The starting design was a 63-residue minibinder with three helices, set against the leucine rich repeat-containing protein from Algoriphagus.

Target sequence: MPFGTLRQAPNHYHMKPFLILTFFTLFFSCSTPDKGKSLFDDLVDKETVVINLIDYTLDSIPSEIGRLKKVQSLSIGNQRDTGWVAYPPLLARIEQPPFQQLPDEITELSDLKTLRLVGLDLNRLPDKFERLQKLDTLDLFFNKLTISDELEKLKKLENLTYLDIRGNKVDTADIRALKESNPHLTLRSGLE

Starting design: GSVDISGLTRDQKDLVPLIVSAVQNGDAAVFDLQASHLNKSGLDPDKAKEVIDFFRKVYDKKQ

Folding the sequences together gives this model.
Amino acid sequence: MPFGTLRQAPNHYHMKPFLILTFFTLFFSCSTPDKGKSLFDDLVDKETVVINLIDYTLDSIPSEIGRLKKVQSLSIGNQRDTGWVAYPPLLARIEQPPFQQLPDEITELSDLKTLRLVGLDLNRLPDKFERLQKLDTLDLFFNKLTISDELEKLKKLENLTYLDIRGNKVDTADIRALKESNPHLTLRSGLE
Amino acid sequence: GSVDISGLTRDQKDLVPLIVSAVQNGDAAVFDLQASHLNKSGLDPDKAKEVIDFFRKVYDKKQ
């Protein structure tokens, strides 16, 4: 239950249904998840994808995210709502912070309208992030972005109507720049 | 140690990551702002103090 103690297991692309299939199929077939199968094999045709990295024992977003060519709404998280925050695990994470890079391949998902990347310890957006020209909703809640370093990318998202940057490194100049560039933007900054 | 936040509403729980972020960034002004939001959120004052004191200890230890 402690905050920040969520585990990432070795890289096995085991579907969470493998637990369900294991329980249900013990009487019909003895099968393990297919070796070499990717989590993304079953997702490539979906327009809406929700991935919680905890559920798949992933410690980062793999480059295979670029295979989701049809996706319009993509939500990736690494945390579930818990009832407890534990002090030593939290302190260790703060003193030696993890961080993740969002793979460049996400910029290939040109049909995205909604992108939610919550609690992923992201410290940088890809250089070509502005390729996501259909984005209207971008949720970057609780990452490690220095928003002043990302302004050029964010300002080029000309269809954006909603942006949540709460829980990143934000200053008032960032807020002013975003609102001046996009006067119709609904901005959640955390400095309100 | 630990702090129990299971009884907080969703809106109150959303303030917790913002406090954590302030601790991570060493940003005392943002910490105090989010603590103020929690105090004004309708949460029981004793519980709000408990949550804030927990994260303040973490903040002070990081410094």

All structures and effects described here were predicted, and none rests on a binding measurement.

The binder's first helix lay across the target's F141, F142, R166 and G167 and reached I94. Its second helix met target residues G190 and L191, its third rested on A86, L90, L91 and I94, and its N-terminal loop ran beside G83 and Y87. Each mutant was built on, and compared with, the best design so far, called the template.

## Mutant 1: S21→H

S21, in the binder's first helix, sat against the target's G167 and hydrogen-bonded to its backbone. With S21→H, the modelled complex seemed far more loosely bound, and the substitution was dropped. No reliable binding arrangement emerged. A serine can approach a backbone very closely, and an imidazole ring probably lacked the room.

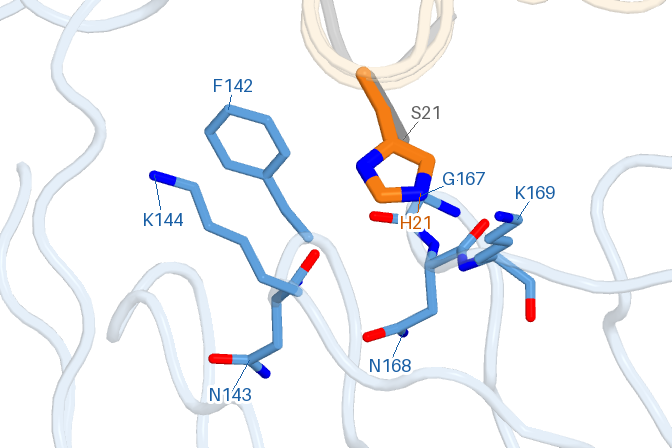
S21→H laid onto the template's pose near target F142, G167 and N168, with the old side chain gray, the new one orange and target residues blue. Dashes in these pictures mark polar contacts in a single prediction; a bond that most other predictions lack is treated as absent in the text.

## Mutant 2: L18→Y

L18, on the same helix, packed against the target's F141 and R166. The short version for L18→Y: likely much worse binding, so leucine stayed. This mutant also had no dependable pose. The longer, rigid tyrosine may have been unable to fit where a branched aliphatic group had.

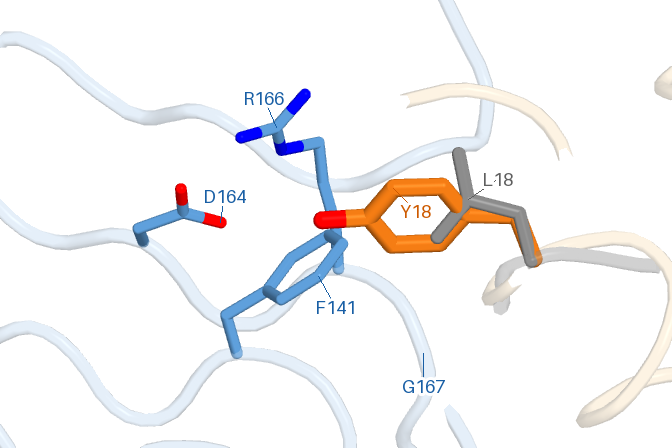
L18→Y laid onto the template's pose, beside target F141 and R166.

## Mutant 3: H37→K

H37, in the binder's second helix, only grazed the target's E192. Once H37→K was in the sequence, predicted affinity was higher, and this mutant became the template. The lysine hydrogen-bonded to the backbone of target G190 and E192. Elsewhere, binder I5 gained contact with target V85, and binder D14 with target F141. Lysine's length and flexibility probably let its amino group reach carbonyls that histidine could not.

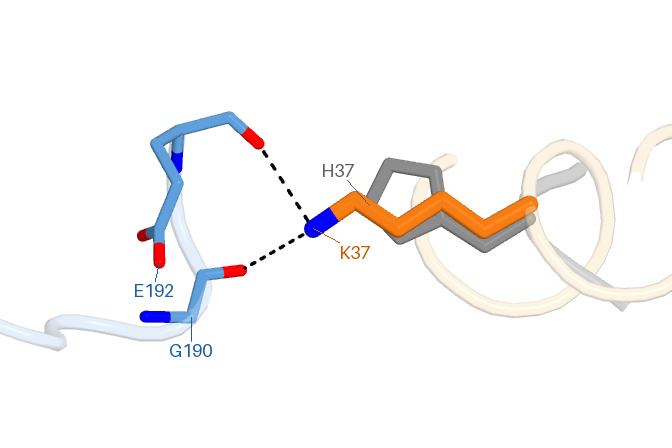
H37→K beside target G190 and E192.

## Mutant 4: Q24→Y + K62→R

In the new template, Q24 of the first helix just brushed the target's K144, and K62 of the third just brushed L91. With Q24→Y + K62→R, the modelled complex seemed more tightly bound, and both were carried forward. Y24 packed against target I94, P97 and K144, while R62 settled on I94. Covering more of this largely nonpolar surface plausibly helped, although the mutant could not separate the two contributions.

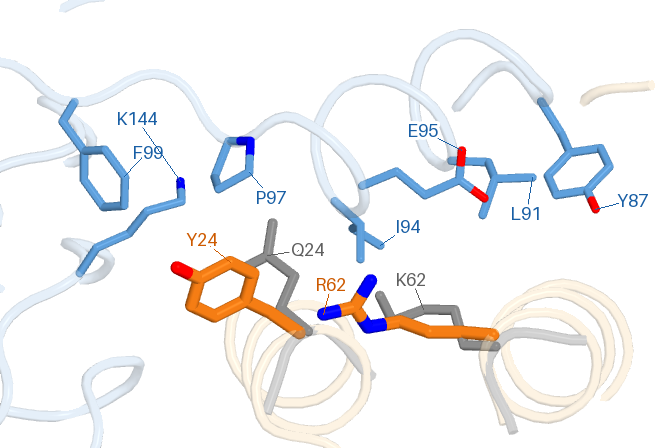
Q24→Y + K62→R near target L91, I94, P97 and K144.

## Mutant 5: P17→L

P17, in the first helix, rested on the target's F141 and F142. The short version for P17→L: likely better binding, and the template was updated again. Leucine kept both phenylalanines and also reached target L90. Binder S21 gained contact with target F142, while binder F54 left target Y87. Leucine probably filled this hydrophobic site more fully, and it restored a backbone NH that may have steadied the helix.

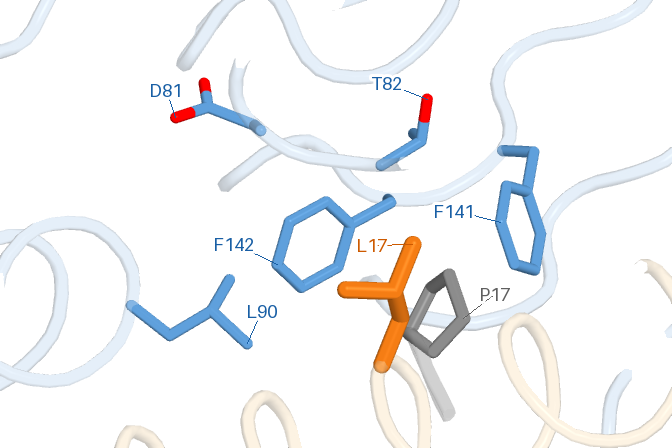
P17→L among target L90, F141 and F142.

## Mutant 6: L18→N

The template's L18 still lay against target F141 and R166. Once L18→N was in the sequence, predicted affinity was far lower, and leucine was retained. The binder shifted. N18 hydrogen-bonded to target R166 and touched G190, and binder D14 formed salt bridges with target R166 and R188. However, binder D14, L17 and V20 lost their packing on target F141, F142 and I94, respectively. The new polar bonds apparently could not repay the lost nonpolar contact.

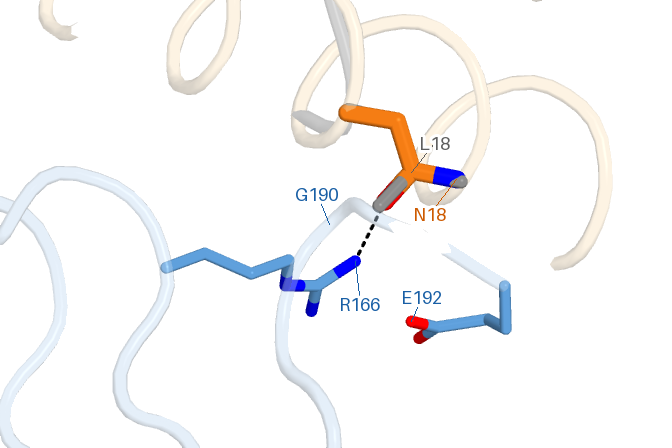
L18→N near target R166 and G190, with the old binder laid onto the new pose.

## Mutant 7: S2→D + L18→A

S2, in the binder's N-terminal loop, touched the target's Y87, and L18 touched F141 and R166. With S2→D + L18→A, the modelled complex seemed more loosely bound, and neither was kept. D2 packed against target P89 and L90 and hydrogen-bonded to the backbone of L90 and L91, while binder F55 also met L90. A18 made no lasting contact. The missing leucine was a plausible cause, but the pair alone could not establish that.

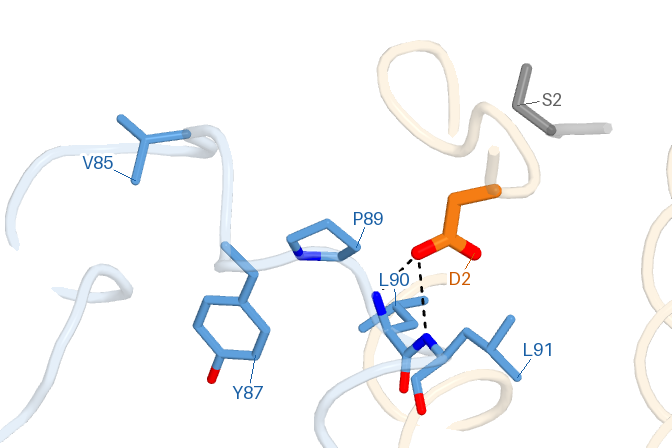
S2→D beside target Y87, P89, L90 and L91.

## Mutant 8: Y24→W

The binder's Y24 spanned target I94, P97 and K144. The short version for Y24→W: likely worse binding, so tyrosine stayed. Tryptophan kept K144 but traded I94 and P97 for the target's R93 and F142. The wider ring seemed to need a different orientation, which took it off the patch that tyrosine had covered.

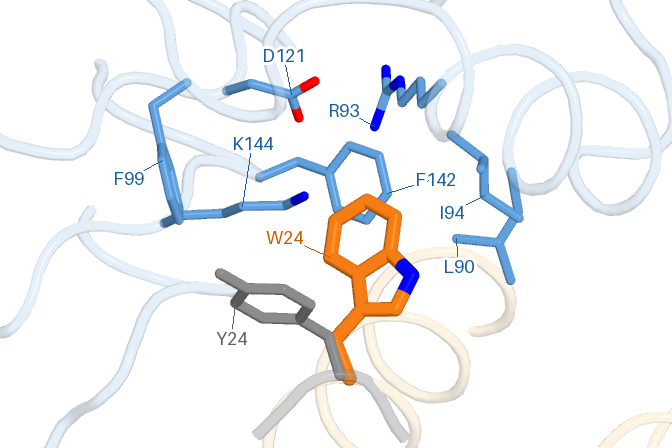
Y24→W near target R93, I94, F142 and K144.

## Mutant 9: S2→A

The binder's S2 lay against target Y87. Once S2→A was in the sequence, predicted affinity was essentially unchanged, and the template stood. Alanine made the same contact, suggesting that the serine hydroxyl added little.

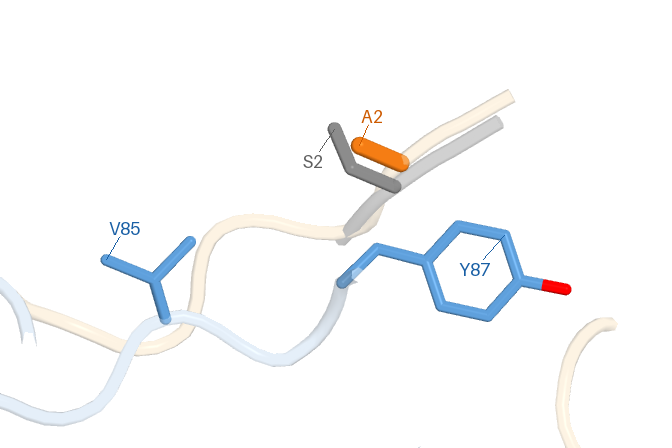
S2→A beside target V85 and Y87.

## Mutant 10: L17→W + L33→E

Binder L17 packed against target L90, F141 and F142, and L33, in the second helix, against target L191. With L17→W + L33→E, the modelled complex seemed far more loosely bound, and both were discarded. W17 kept the leucine's partners and added target T82 and V85, whereas E33 had no steady partner. Binder D14 gained a salt bridge to target R166, but binder V23 left target I94, and K37 and R62 lost their hydrogen bonds to target E192 and I94. Either extra bulk or a charge facing the target's leucine could have been responsible.

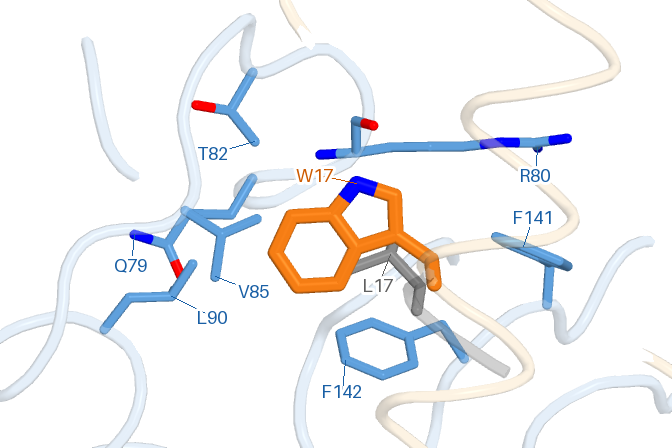
L17→W among target T82, V85, L90, F141 and F142.

## Mutant 11: K13→R

K13, in the first helix, made only glancing contact with the target's T82 and G83. The short version for K13→R: likely no real change, and lysine stayed. Arginine packed against target G83 and W84, and binder F55 met target L90. These added contacts brought no evident benefit, perhaps because they lay at the edge of the interface.

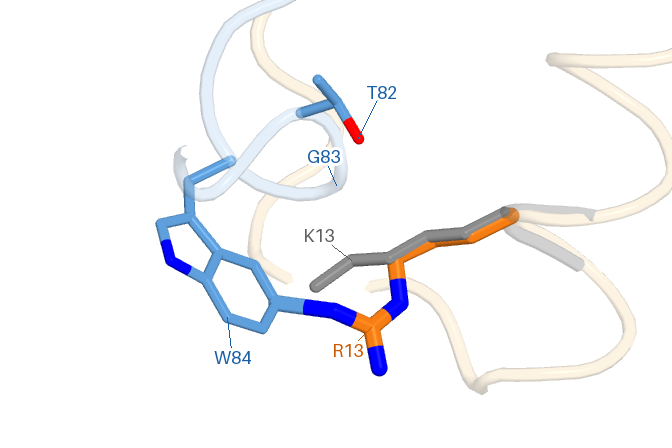
K13→R beside target T82, G83 and W84.

## Mutant 12: L17→W

Binder L17, seated on target L90, F141 and F142, was now replaced alone. Once L17→W was in the sequence, predicted affinity was far lower, and the template was kept. Tryptophan touched target V85 and both phenylalanines, but not L90. The binder's N-terminal loop gained contacts with target W84, A86 and Y87, while binder V20 and V23 left target I94 and binder V58 left target L91. The large ring probably wedged the binder away from that target helix. It could have accounted for mutant 10 by itself, leaving the effect of L33→E unknown.

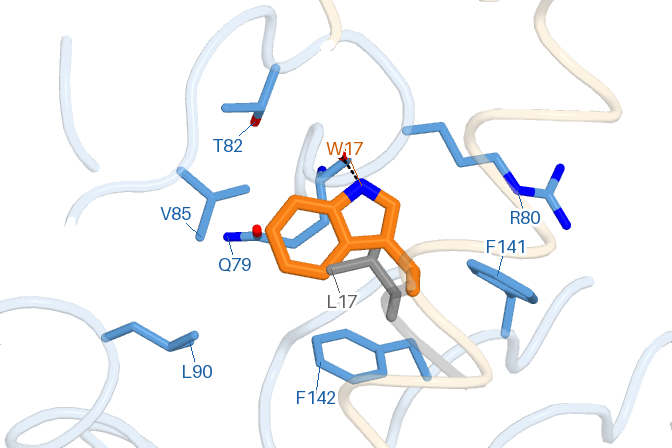
L17→W on its own, near target V85, L90, F141 and F142.

## Mutant 13: L18→W

Binder L18 occupied the spot against target F141 and R166. With L18→W, the modelled complex seemed far more loosely bound, and the substitution was rejected. As with tyrosine, no convincing pose was found. Hydrophobicity alone was apparently not enough, and the site seemed too confined for a large ring.

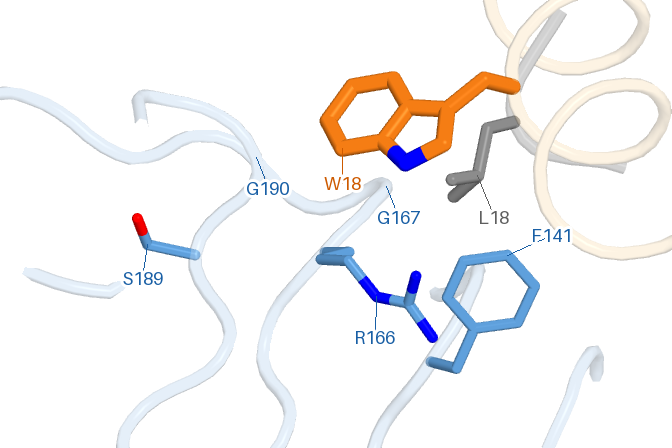
L18→W near target F141, R166 and G167.

## Mutant 14: S2→W

The binder's S2 had target Y87 as its partner. The short version for S2→W: likely little or no change, so serine remained. Tryptophan also packed against Y87. Since serine, alanine and tryptophan fared alike, this loop position probably had room to spare and little to gain from bulk.

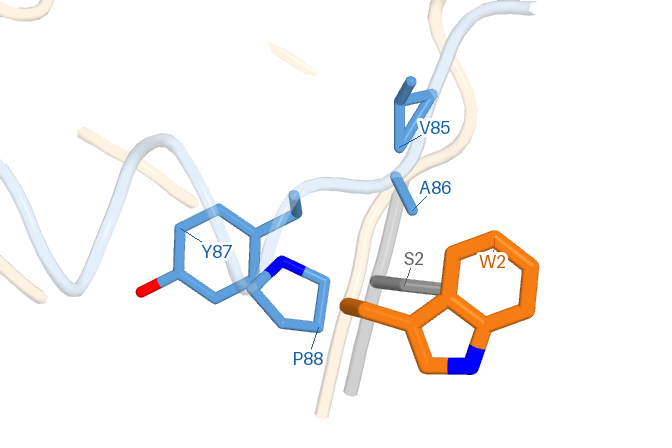
S2→W beside target A86, Y87 and P88.

## Mutant 15: V58→I

V58, in the binder's third helix, touched the target's L91 and I94. Once V58→I was in the sequence, predicted affinity was about the same, and valine was kept. Isoleucine held L91 but not I94. Binder R62 lost its hydrogen bond to target I94, while binder L17 gained contact with target W84. These small gains and losses may have cancelled.

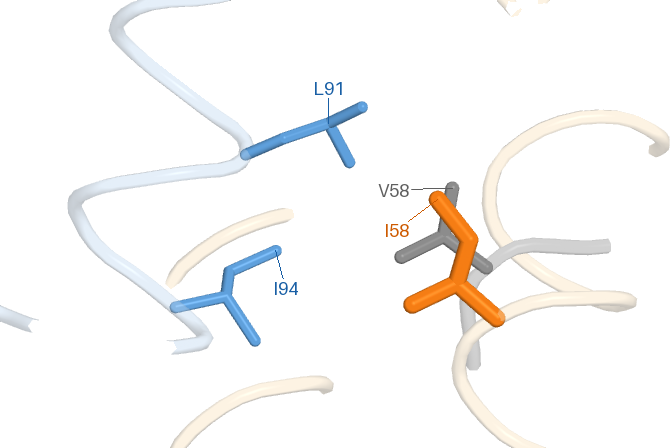
V58→I against target L91 and I94.

## Mutant 16: L18→A

Binder L18, the partner of target F141 and R166, was shortened with S2 left intact. With L18→A, the modelled complex seemed far more loosely bound, and leucine stayed. Alanine had no stable contact and binder S21 left target F142, although binder D14 formed a salt bridge with target R166. A methyl group was presumably too small to fill the site. The setback exceeded that of mutant 7, hinting that S2→D had partly compensated there.

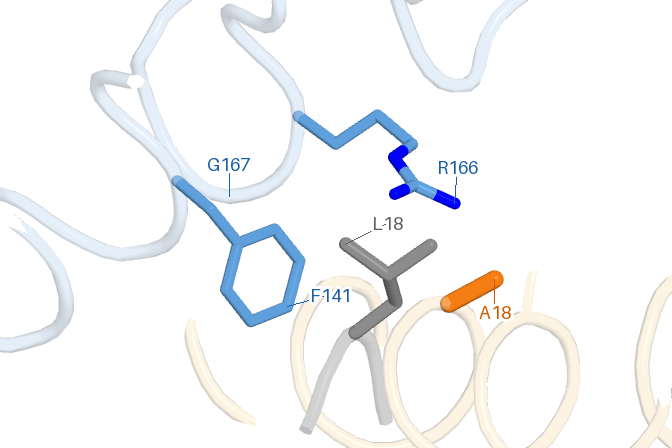
L18→A near target F141, R166 and G167.

## Mutant 17: G1→R

G1, at the binder's N-terminus, had no persistent target contact in the template. The short version for G1→R: likely no appreciable change, and it was not adopted. Arginine only skimmed target Y87, while binder K13 and L17 picked up contact with target W84. A mobile chain end probably gave the long side chain little anchorage.

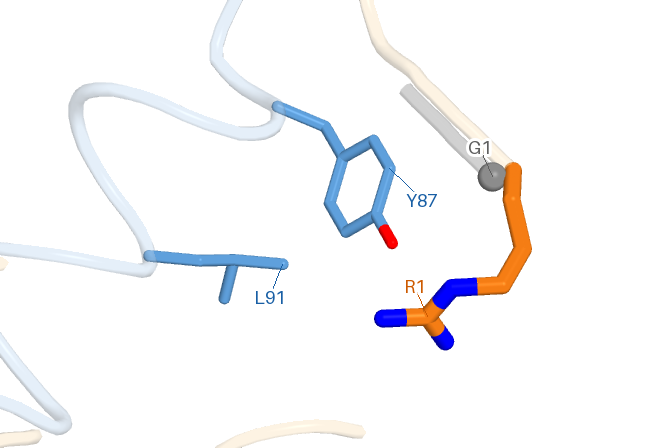
G1→R near target Y87 and L91.

## Mutant 18: Y24→Q

Binder Y24, lying on target I94, P97 and K144, was returned to its original glutamine. Once Y24→Q was in the sequence, predicted affinity was lower, so tyrosine was retained. Glutamine touched target I94 and hydrogen-bonded to the backbone of R93, but missed P97 and K144. Because binder R62 remained, this isolated a benefit of the tyrosine, probably its coverage of that patch. The separate value of K62→R stayed unknown.

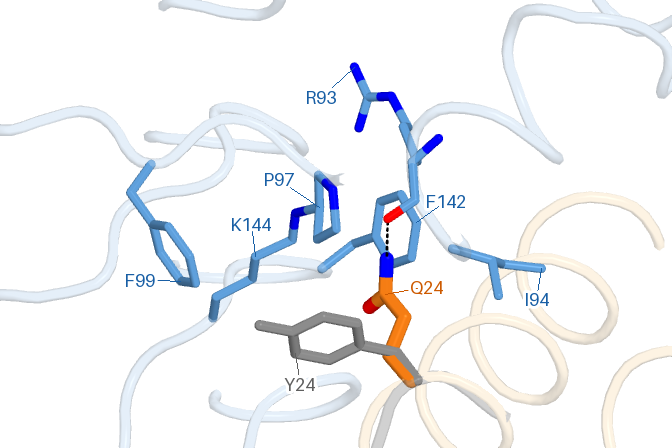
Y24→Q near target R93, I94, P97 and K144.

## The final design and the target's preferences

The best design was mutant 5, carrying P17→L + Q24→Y + H37→K + K62→R. It had a confidently modelled interface and was predicted to bind far better than the starting design.

Final design: GSVDISGLTRDQKDLVLLIVSAVYNGDAAVFDLQASKLNKSGLDPDKAKEVIDFFRKVYDKRQ

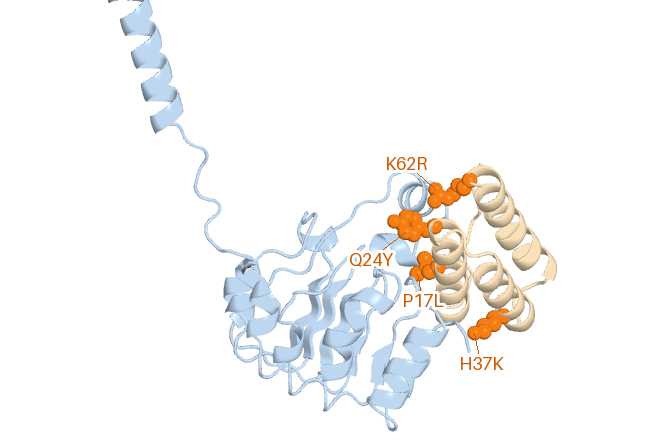
The whole final complex, with the target pale blue, the binder pale orange and side chains that differ from the start as orange spheres.

The predictions favored a first helix with closely fitted side chains. Leucine suited binder position 17, against target L90, F141 and F142, and position 18, against F141 and R166. Serine suited position 21, beside the backbone of target G167, and tyrosine suited position 24, across target I94, P97 and K144. In the second helix, a long hydrogen-bond donor, lysine 37, was preferred for reaching the backbone at target E192. Binder V20, V23, V58 and R62 enclosed target I94, and their contacts there were often lost in poorer mutants.

The predictions argued against tryptophan at binder positions 17 and 24, histidine at 21, and aromatic, polar or very small replacements at 18. They were largely indifferent to the single substitutions tried at 1, 2, 13 and 58. Above all, they favored preserving the nonpolar fit around the target's F141, F142 and I94, since new salt bridges to R166 did not make up for disturbing it.